User: The target is the UPF0235 protein Mhar_0009 from Methanotrichaceae.

Target sequence: MISPEDAREAIDPHPQGVLIRFEVAPGSSRLLVPSGYNPWRKALEAKLTERAERGRANQQLESAVAEIFGIPSHRVQVASGTKSYRKAVIVLGVGPEEAARRLAAGGLPAP

Starting minibinder: MSKEQLNYLKSKIIEDIDEKKIPEKAFKEFKKKLKTLKSEEAKLDYAYDFYMDNADYGGSSEILKKFLELLESLV

In silico complex, binder last:
Amino acid sequence: MISPEDAREAIDPHPQGVLIRFEVAPGSSRLLVPSGYNPWRKALEAKLTERAERGRANQQLESAVAEIFGIPSHRVQVASGTKSYRKAVIVLGVGPEEAARRLAAGGLPAP
Amino acid sequence: MSKEQLNYLKSKIIEDIDEKKIPEKAFKEFKKKLKTLKSEEAKLDYAYDFYMDNADYGGSSEILKKFLELLESLV
Repeated sequence: MISPEDAREAIDPHPQGVLIRFEVAPGSSRLLVPSGYNPWRKALEAKLTERAERGRANQQLESAVAEIFGIPSHRVQVASGTKSYRKAVIVLGVGPEEAARRLAAGGLPAP
Repeated sequence: MSKEQLNYLKSKIIEDIDEKKIPEKAFKEFKKKLKTLKSEEAKLDYAYDFYMDNADYGGSSEILKKFLELLESLV
């Protein structure tokens, strides 16, 4: 269970919404988004069943996050980065406090 | 600070100990690069990145155990 306070620490404001820090484990046996919180990196954890190749893990993360927020997947974008497991996820049209609440509740499969 | 970070990484490794492995070639490269890093914080950051990037590939649980032992010596 992730607290809203911990989730808030992983969220920065973005001009078009929020930026959420995730650290992902691709190729896992289960899909869990979020699966935890890393207080060292102030990032949410996620376990993905897709592997990293060909952007499949990124697409799975985008879809899982979109489901948490109840929005179309095109409003969620993994920003490019240099590290394979660190993902900055942009979510359009939401504020940081709403994002924190949804991410804390999103440890459950459905709101 | 560094002890908390080490404990966090150890907990992640232990959670996955029966599931994940580390390739021997990757571990040799890790040890070489680790020696070039100057600070405990830099070493721990690199160790975390290495684990997250490499611990799902084929390899040996003995290498994973050696990795964990090496982490103990960083702090």

Reply: Every structure here, and every gain, loss or lack of change in binding, is a computational estimate, not a measurement.

User: How would histidine, methionine and leucine in place of the binder's Tyr8, Tyr48 and Asp49 change the interaction?

Reply: They are predicted to weaken it greatly, leaving no reliable binding position. Originally, Tyr8 in helix 1 hydrogen-bonds to target Glu45. In helix 3, Tyr48 bonds to target Glu23 and Asn38, and Asp49 forms salt bridges with target Arg41, Lys83 and Arg86. Methionine and leucine cannot supply that polar chemistry, though no single substitution can be blamed.

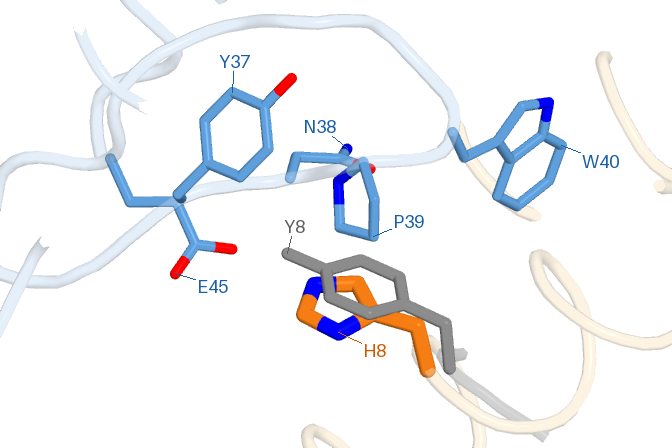
Histidine (orange) in place of binder Tyr8 (gray), overlaid on the earlier pose, with target residues including Asn38 and Glu45 (blue). Throughout, dashed lines are the polar contacts of just the one model drawn; the text counts only contacts that most of the models share.

User: What is the expected effect of tryptophan and glutamine in place of binder Asp45 and Asp53?

Reply: Binding is expected to stay about the same, so the starting design remains the incumbent. In helix 3, position 45 trades a salt bridge with target Arg41 for packing against target Trp40 and Arg41. Position 53 trades a hydrogen bond to target Ser84 for contact with target Tyr85. These exchanges may roughly cancel.

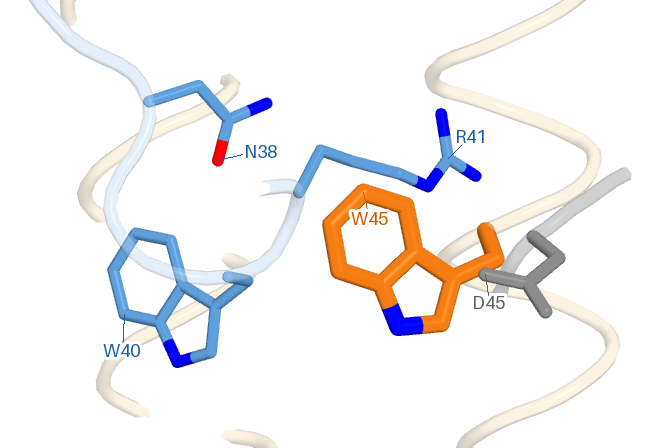
Tryptophan in place of binder Asp45, with target Asn38, Trp40 and Arg41.

User: Is the variant with glycine and valine in place of Lys12 and Leu44 a poorer binder than the incumbent?

Reply: Yes, it is predicted to be much poorer, with no dependable placement. Binder Leu44 in helix 3 only grazes target Trp40, whereas Lys12 in helix 1 pairs with target Glu45. Glycine removes that charge and may loosen the helix, though valine could contribute too.

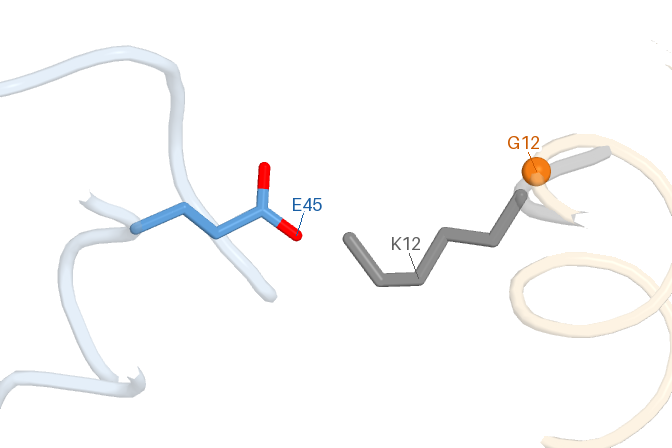
Glycine in place of binder Lys12, overlaid on the earlier pose, with target Glu45.

User: Does glutamine in place of binder Asp49 compromise recognition of the target?

Reply: Yes, predicted recognition is severely compromised, and no convincing complex forms. Glutamine can hydrogen-bond but is neutral, which suggests that the target's Arg41, Lys83 and Arg86 need a negative partner here.

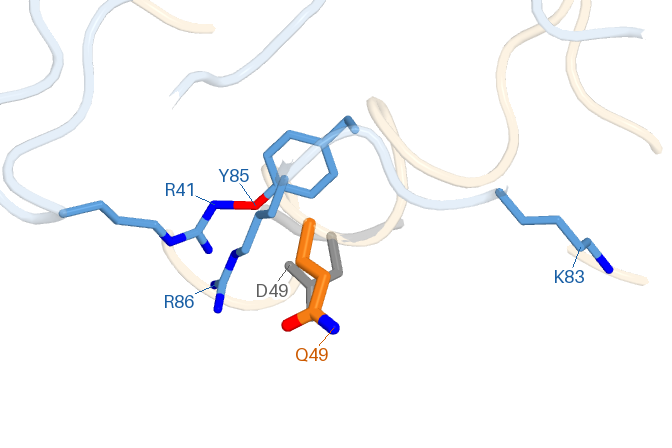
Glutamine in place of binder Asp49, with target Arg41, Lys83, Tyr85 and Arg86.

User: How would aspartate and lysine in place of binder Tyr48 and Tyr57 change the interaction?

Reply: They are predicted to strengthen it greatly, and this variant becomes the incumbent. Binder Asp48 gives up the ring's broad packing, keeps a hydrogen bond to target Asn38 and gains a salt bridge to target Arg41, which may outweigh sitting near the target's acidic Glu23. Loop position 57 goes from brushing target Arg51 to no lasting contact, while binder Asp16 newly pairs with target Lys47. Neither substitution is tested alone, so the credit belongs to the pair.

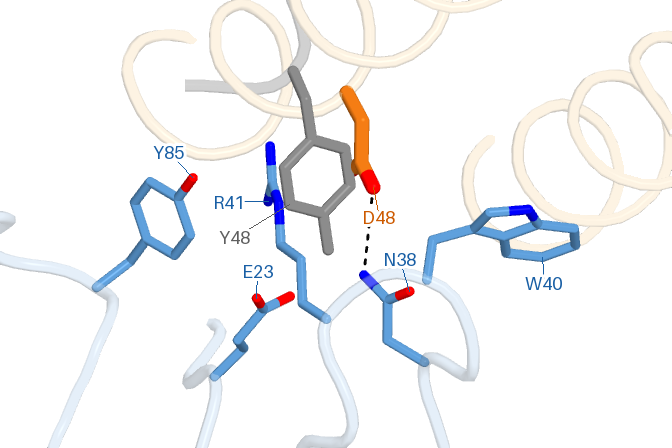
Aspartate in place of binder Tyr48, with target Glu23, Asn38, Trp40, Arg41 and Tyr85.

User: What effect is expected from methionine in place of binder Gln5?

Reply: It is expected to diminish binding sharply. Both side chains rest on target Trp40 from helix 1, so the local contact doesn't explain it. The cost may lie elsewhere: despite some new contacts, binder Tyr8 and Asp48 both lose hydrogen bonds to target Asn38.

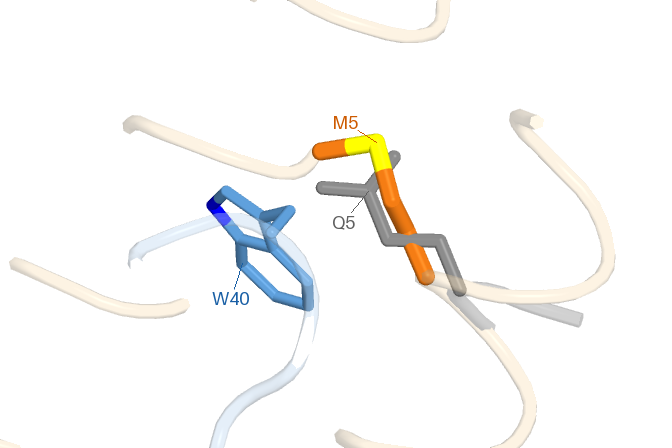
Methionine in place of binder Gln5, with target Trp40.

User: Is the variant with glutamate and asparagine in place of Asp49 and Asp56 a poorer binder?

Reply: Yes, a far poorer one in the predictions. Binder Glu49 keeps the salt bridge to target Lys83 but loses the one to Arg86 and the hydrogen bond to Tyr85. Loop position 56 switches from packing against target Pro26 to bonding with its backbone. Length may matter as well as charge at position 49, though the two substitutions aren't separated.

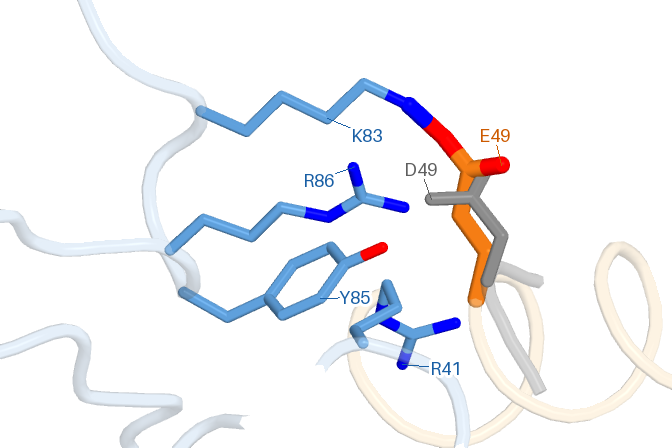
Glutamate in place of binder Asp49, with target Arg41, Lys83, Tyr85 and Arg86.

User: Does isoleucine in place of binder Leu9 compromise recognition?

Reply: No, predicted recognition is essentially unaffected, and the incumbent stays. Neither side chain at this helix 1 position steadily touches the target, and they are similar in size and hydrophobicity.

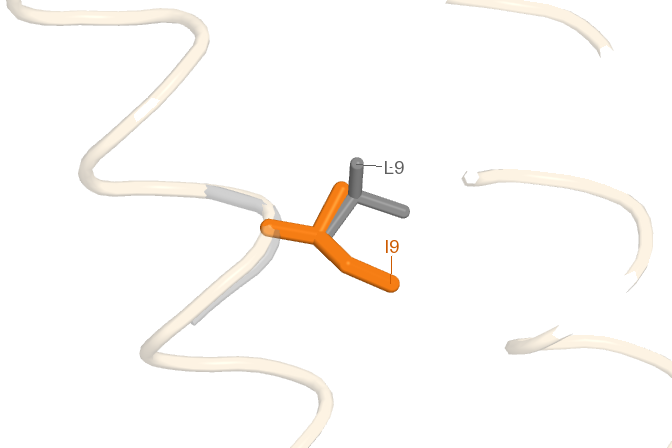
Isoleucine in place of binder Leu9, with no target residue near enough to draw.

User: How would histidine in place of binder Tyr8, by itself, change the interaction?

Reply: It is predicted to weaken it substantially. Histidine keeps contact with target Trp40 and a hydrogen bond to Glu45, and adds one to the backbone of target Tyr37. However, it loses tyrosine's bond and packing with target Asn38, so the smaller ring may fill this site less well in this design.

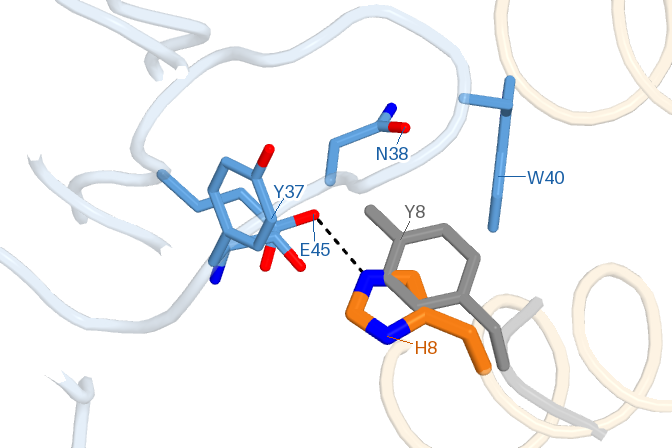
Histidine in place of binder Tyr8, with target Tyr37, Asn38, Trp40 and Glu45.

User: What is the expected effect of glutamate, asparagine and glutamine in place of binder Tyr8, Asp48 and Met52?

Reply: They are expected to diminish binding greatly, leaving its geometry uncertain. Binder Glu8 could repel target Glu45, Asn48 cannot form a salt bridge with target Arg41, and Gln52 is more polar than the helix 3 methionine that lies against target Glu23 and Tyr85. Any of these might contribute.

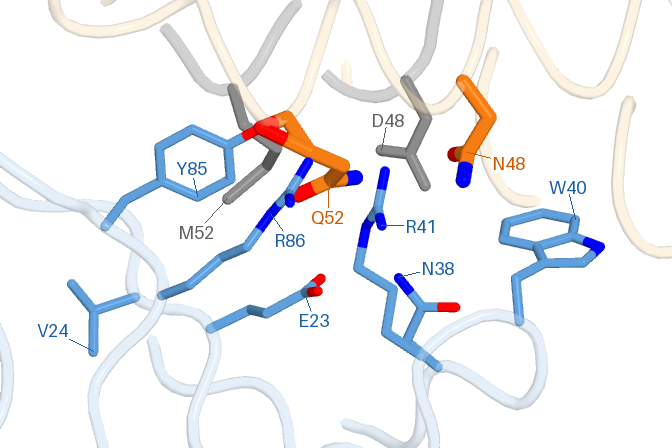
Glutamine and asparagine in place of binder Met52 and Asp48, with target Glu23, Asn38, Arg41 and Tyr85.

User: Is the variant with isoleucine and serine in place of Met52 and Asp53 a poorer binder?

Reply: No, it is modelled as roughly equivalent, and is not carried forward. Both binder positions still touch target Tyr85, while Ile52 exchanges target Glu23 for Val24 and Ala25. This patch seems to accept more than one packing arrangement.

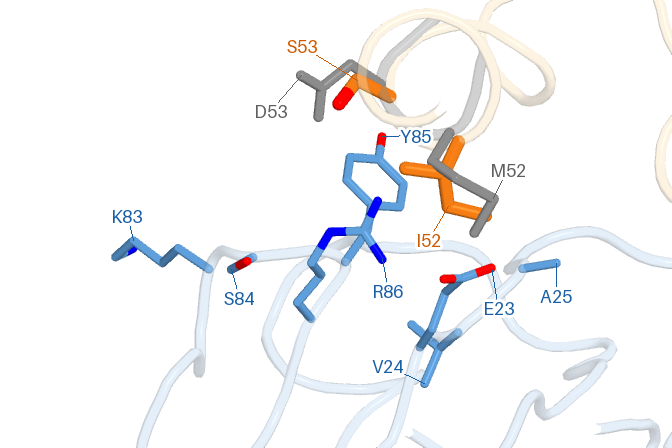
Isoleucine and serine in place of binder Met52 and Asp53, with target Glu23, Val24, Ala25 and Tyr85.

User: Do methionine, histidine and isoleucine in place of binder Gln5, Tyr8 and Leu9 together compromise recognition?

Reply: No, predicted recognition improves, making this variant the incumbent. All three side chains lie against target Trp40, a new contact for position 9. Binder His8 keeps the bond to target Glu45, though not to Asn38, and binder Lys20 now reaches the backbone of target Pro26. Singly, two of these substitutions are strongly unfavorable and one is neutral, so the gain depends on combining them, perhaps through a joint fit around the tryptophan.

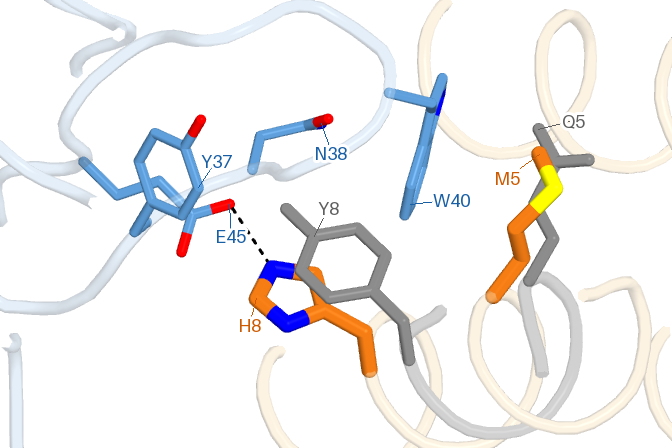
Histidine and methionine in place of binder Tyr8 and Gln5, with target Tyr37, Asn38, Trp40 and Glu45.

User: How would arginine in place of binder Lys20 change the interaction?

Reply: It is predicted to strengthen it, and joins the incumbent. Either loop residue hydrogen-bonds to the backbone of target Pro26, so the benefit may be indirect. Binder Glu15 and Asp16 gain salt bridges to target Arg30, and binder Glu19 bonds to the backbone of target Ser29.

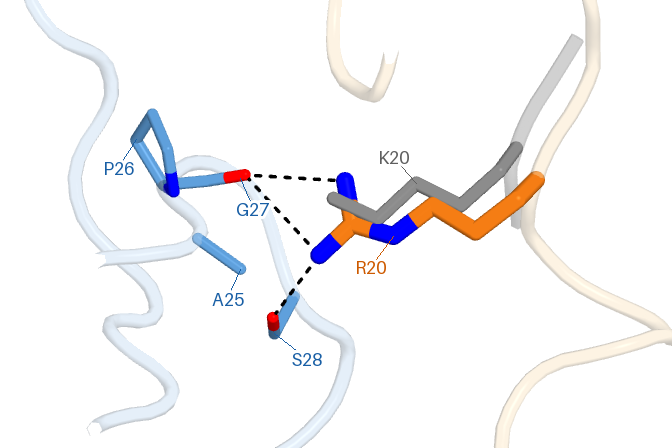
Arginine in place of binder Lys20, with target Ala25, Pro26, Gly27 and Ser28.

User: What is expected from valine in place of both Glu15 and Arg20, with serine in place of Asp48, in the binder?

Reply: Binding is expected to fall steeply, with no trustworthy bound arrangement. Valines cannot reproduce the salt bridges from helix 1 to target Arg30 and Lys47, or arginine's bond to target Pro26. Serine lacks the charge that pairs with target Arg41. Which loss matters most is unresolved.

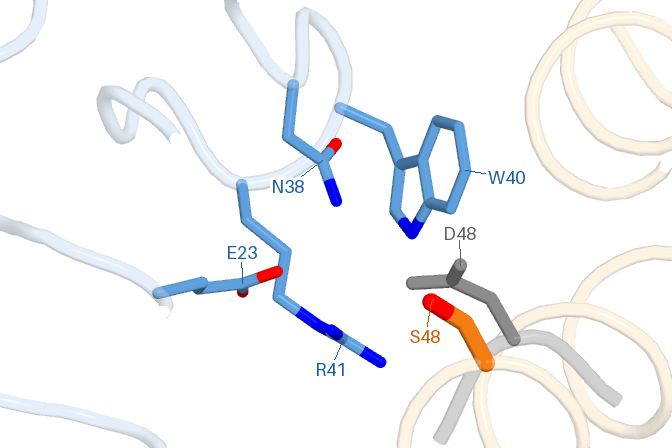
Serine in place of binder Asp48, with target Glu23, Asn38, Trp40 and Arg41.

User: Is the variant with arginine and lysine in place of Glu19 and Arg20 a poorer binder?

Reply: Yes, it is computed to be poorer. Binder Arg19 trades hydrogen bonds with target Ser29 for loop packing and a bond to the backbone of target Gly27, and brings positive charge near target Arg51. Binder Lys20 still bonds to target Pro26 but reverses a favorable substitution, so both may contribute.

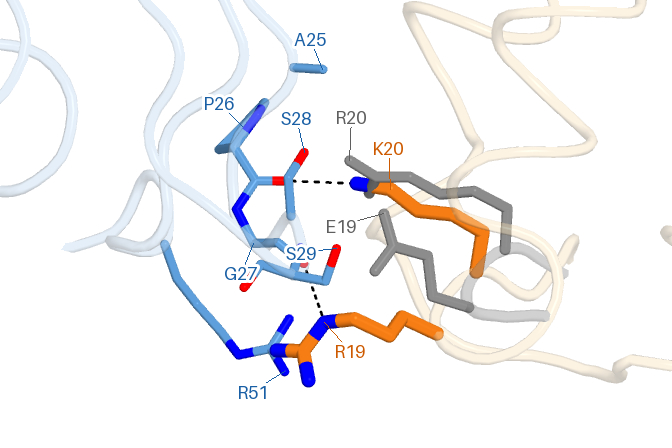
Arginine and lysine in place of binder Glu19 and Arg20, with target Pro26, Gly27, Ser29 and Arg51.

User: Does glutamate in place of binder Asp45 compromise recognition?

Reply: Yes, predicted recognition suffers badly. Glutamate still touches target Trp40 but loses the hydrogen bond to it, along with the salt bridge and backbone hydrogen bond to target Arg41. The charge is unchanged, so the extra carbon probably misplaces the carboxylate.

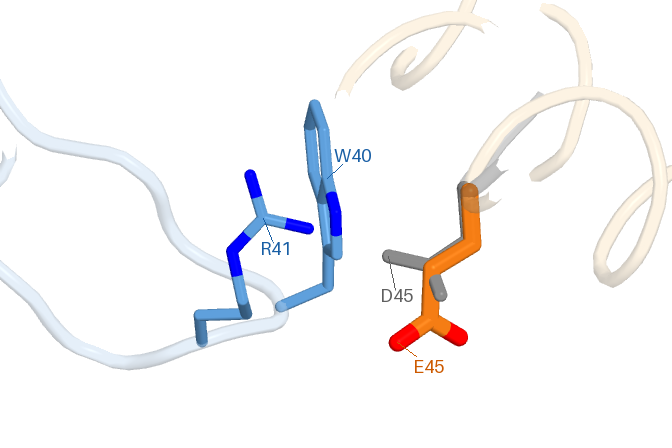
Glutamate in place of binder Asp45, with target Trp40 and Arg41.

User: How would tyrosine, methionine and valine in place of binder Glu19, Asp45 and Met52 change the interaction?

Reply: They are predicted to weaken it greatly. Binder Tyr19 keeps the bond to target Ser29's backbone but not to its side chain. Binder Met45 retains only the backbone bond with target Arg41, while Val52 still meets target Glu23 and Tyr85. The lost polar contacts are a plausible cause, but no substitution is isolated.

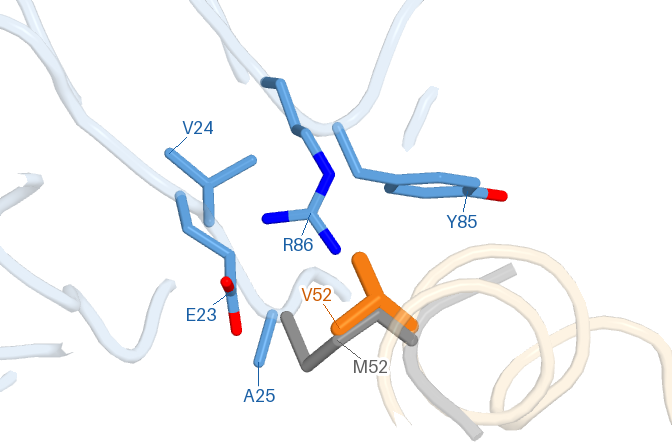
Valine in place of binder Met52, with target Glu23, Val24, Ala25, Tyr85 and Arg86.

User: What is the expected effect of serine in place of binder Glu15?

Reply: Little or none is expected, and the incumbent stays. Salt bridges to target Arg30 and Lys47 give way to a hydrogen bond with Lys47, while binder Asp16 gains a bond to target Ser28. A charge at position 15 appears dispensable.

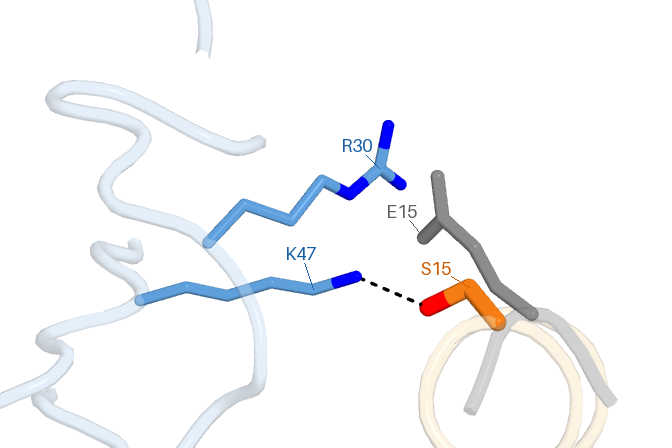
Serine in place of binder Glu15, with target Arg30 and Lys47.

User: Which design is best overall?

Reply: The incumbent, carrying Met5, His8, Ile9, Arg20, Asp48 and Lys57. It is predicted to bind far better than the starting design, with a confidently modelled interface.

Its sequence is: MSKEMLNHIKSKIIEDIDERKIPEKAFKEFKKKLKTLKSEEAKLDYADDFYMDNADKGGSSEILKKFLELLESLV

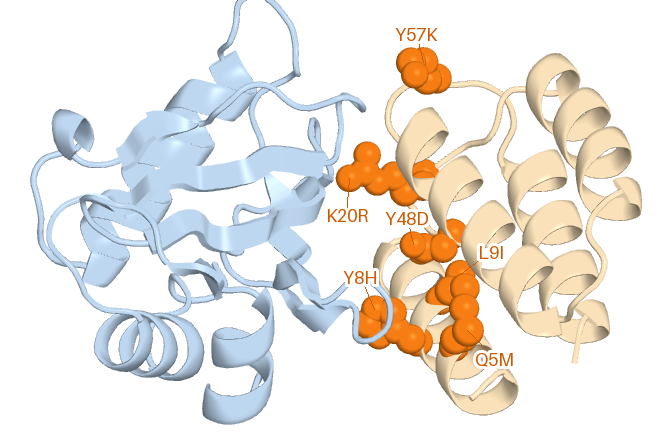
The whole final complex, with the target pale blue, the binder pale orange and the side chains that differ from the start as orange spheres.

User: What does this target want from a binder?

Reply: The predictions favor short acidic side chains on helix 3: Asp45 and Asp48 for target Arg41 and its neighbors, and Asp49 for target Lys83, Tyr85 and Arg86. Binder position 52 suits a hydrophobic side chain against target Tyr85.

On helix 1, they favor Met5, His8 and Ile9 as a set around target Trp40, with Lys12 facing target Glu45 and Asp16 facing target Arg30 and Lys47. Binder position 15 accepts glutamate or serine. In the following loop, they favor Glu19 and Arg20 as hydrogen-bonding partners for target Ser29 and Pro26.

They argue against neutralizing binder Asp49, lengthening Asp45 to glutamate, or introducing Met5 or His8 alone. Less certainly, because the evidence comes from combined substitutions, they also disfavor glycine at binder position 12, arginine at 19, a neutral residue at 48 and glutamate at 49.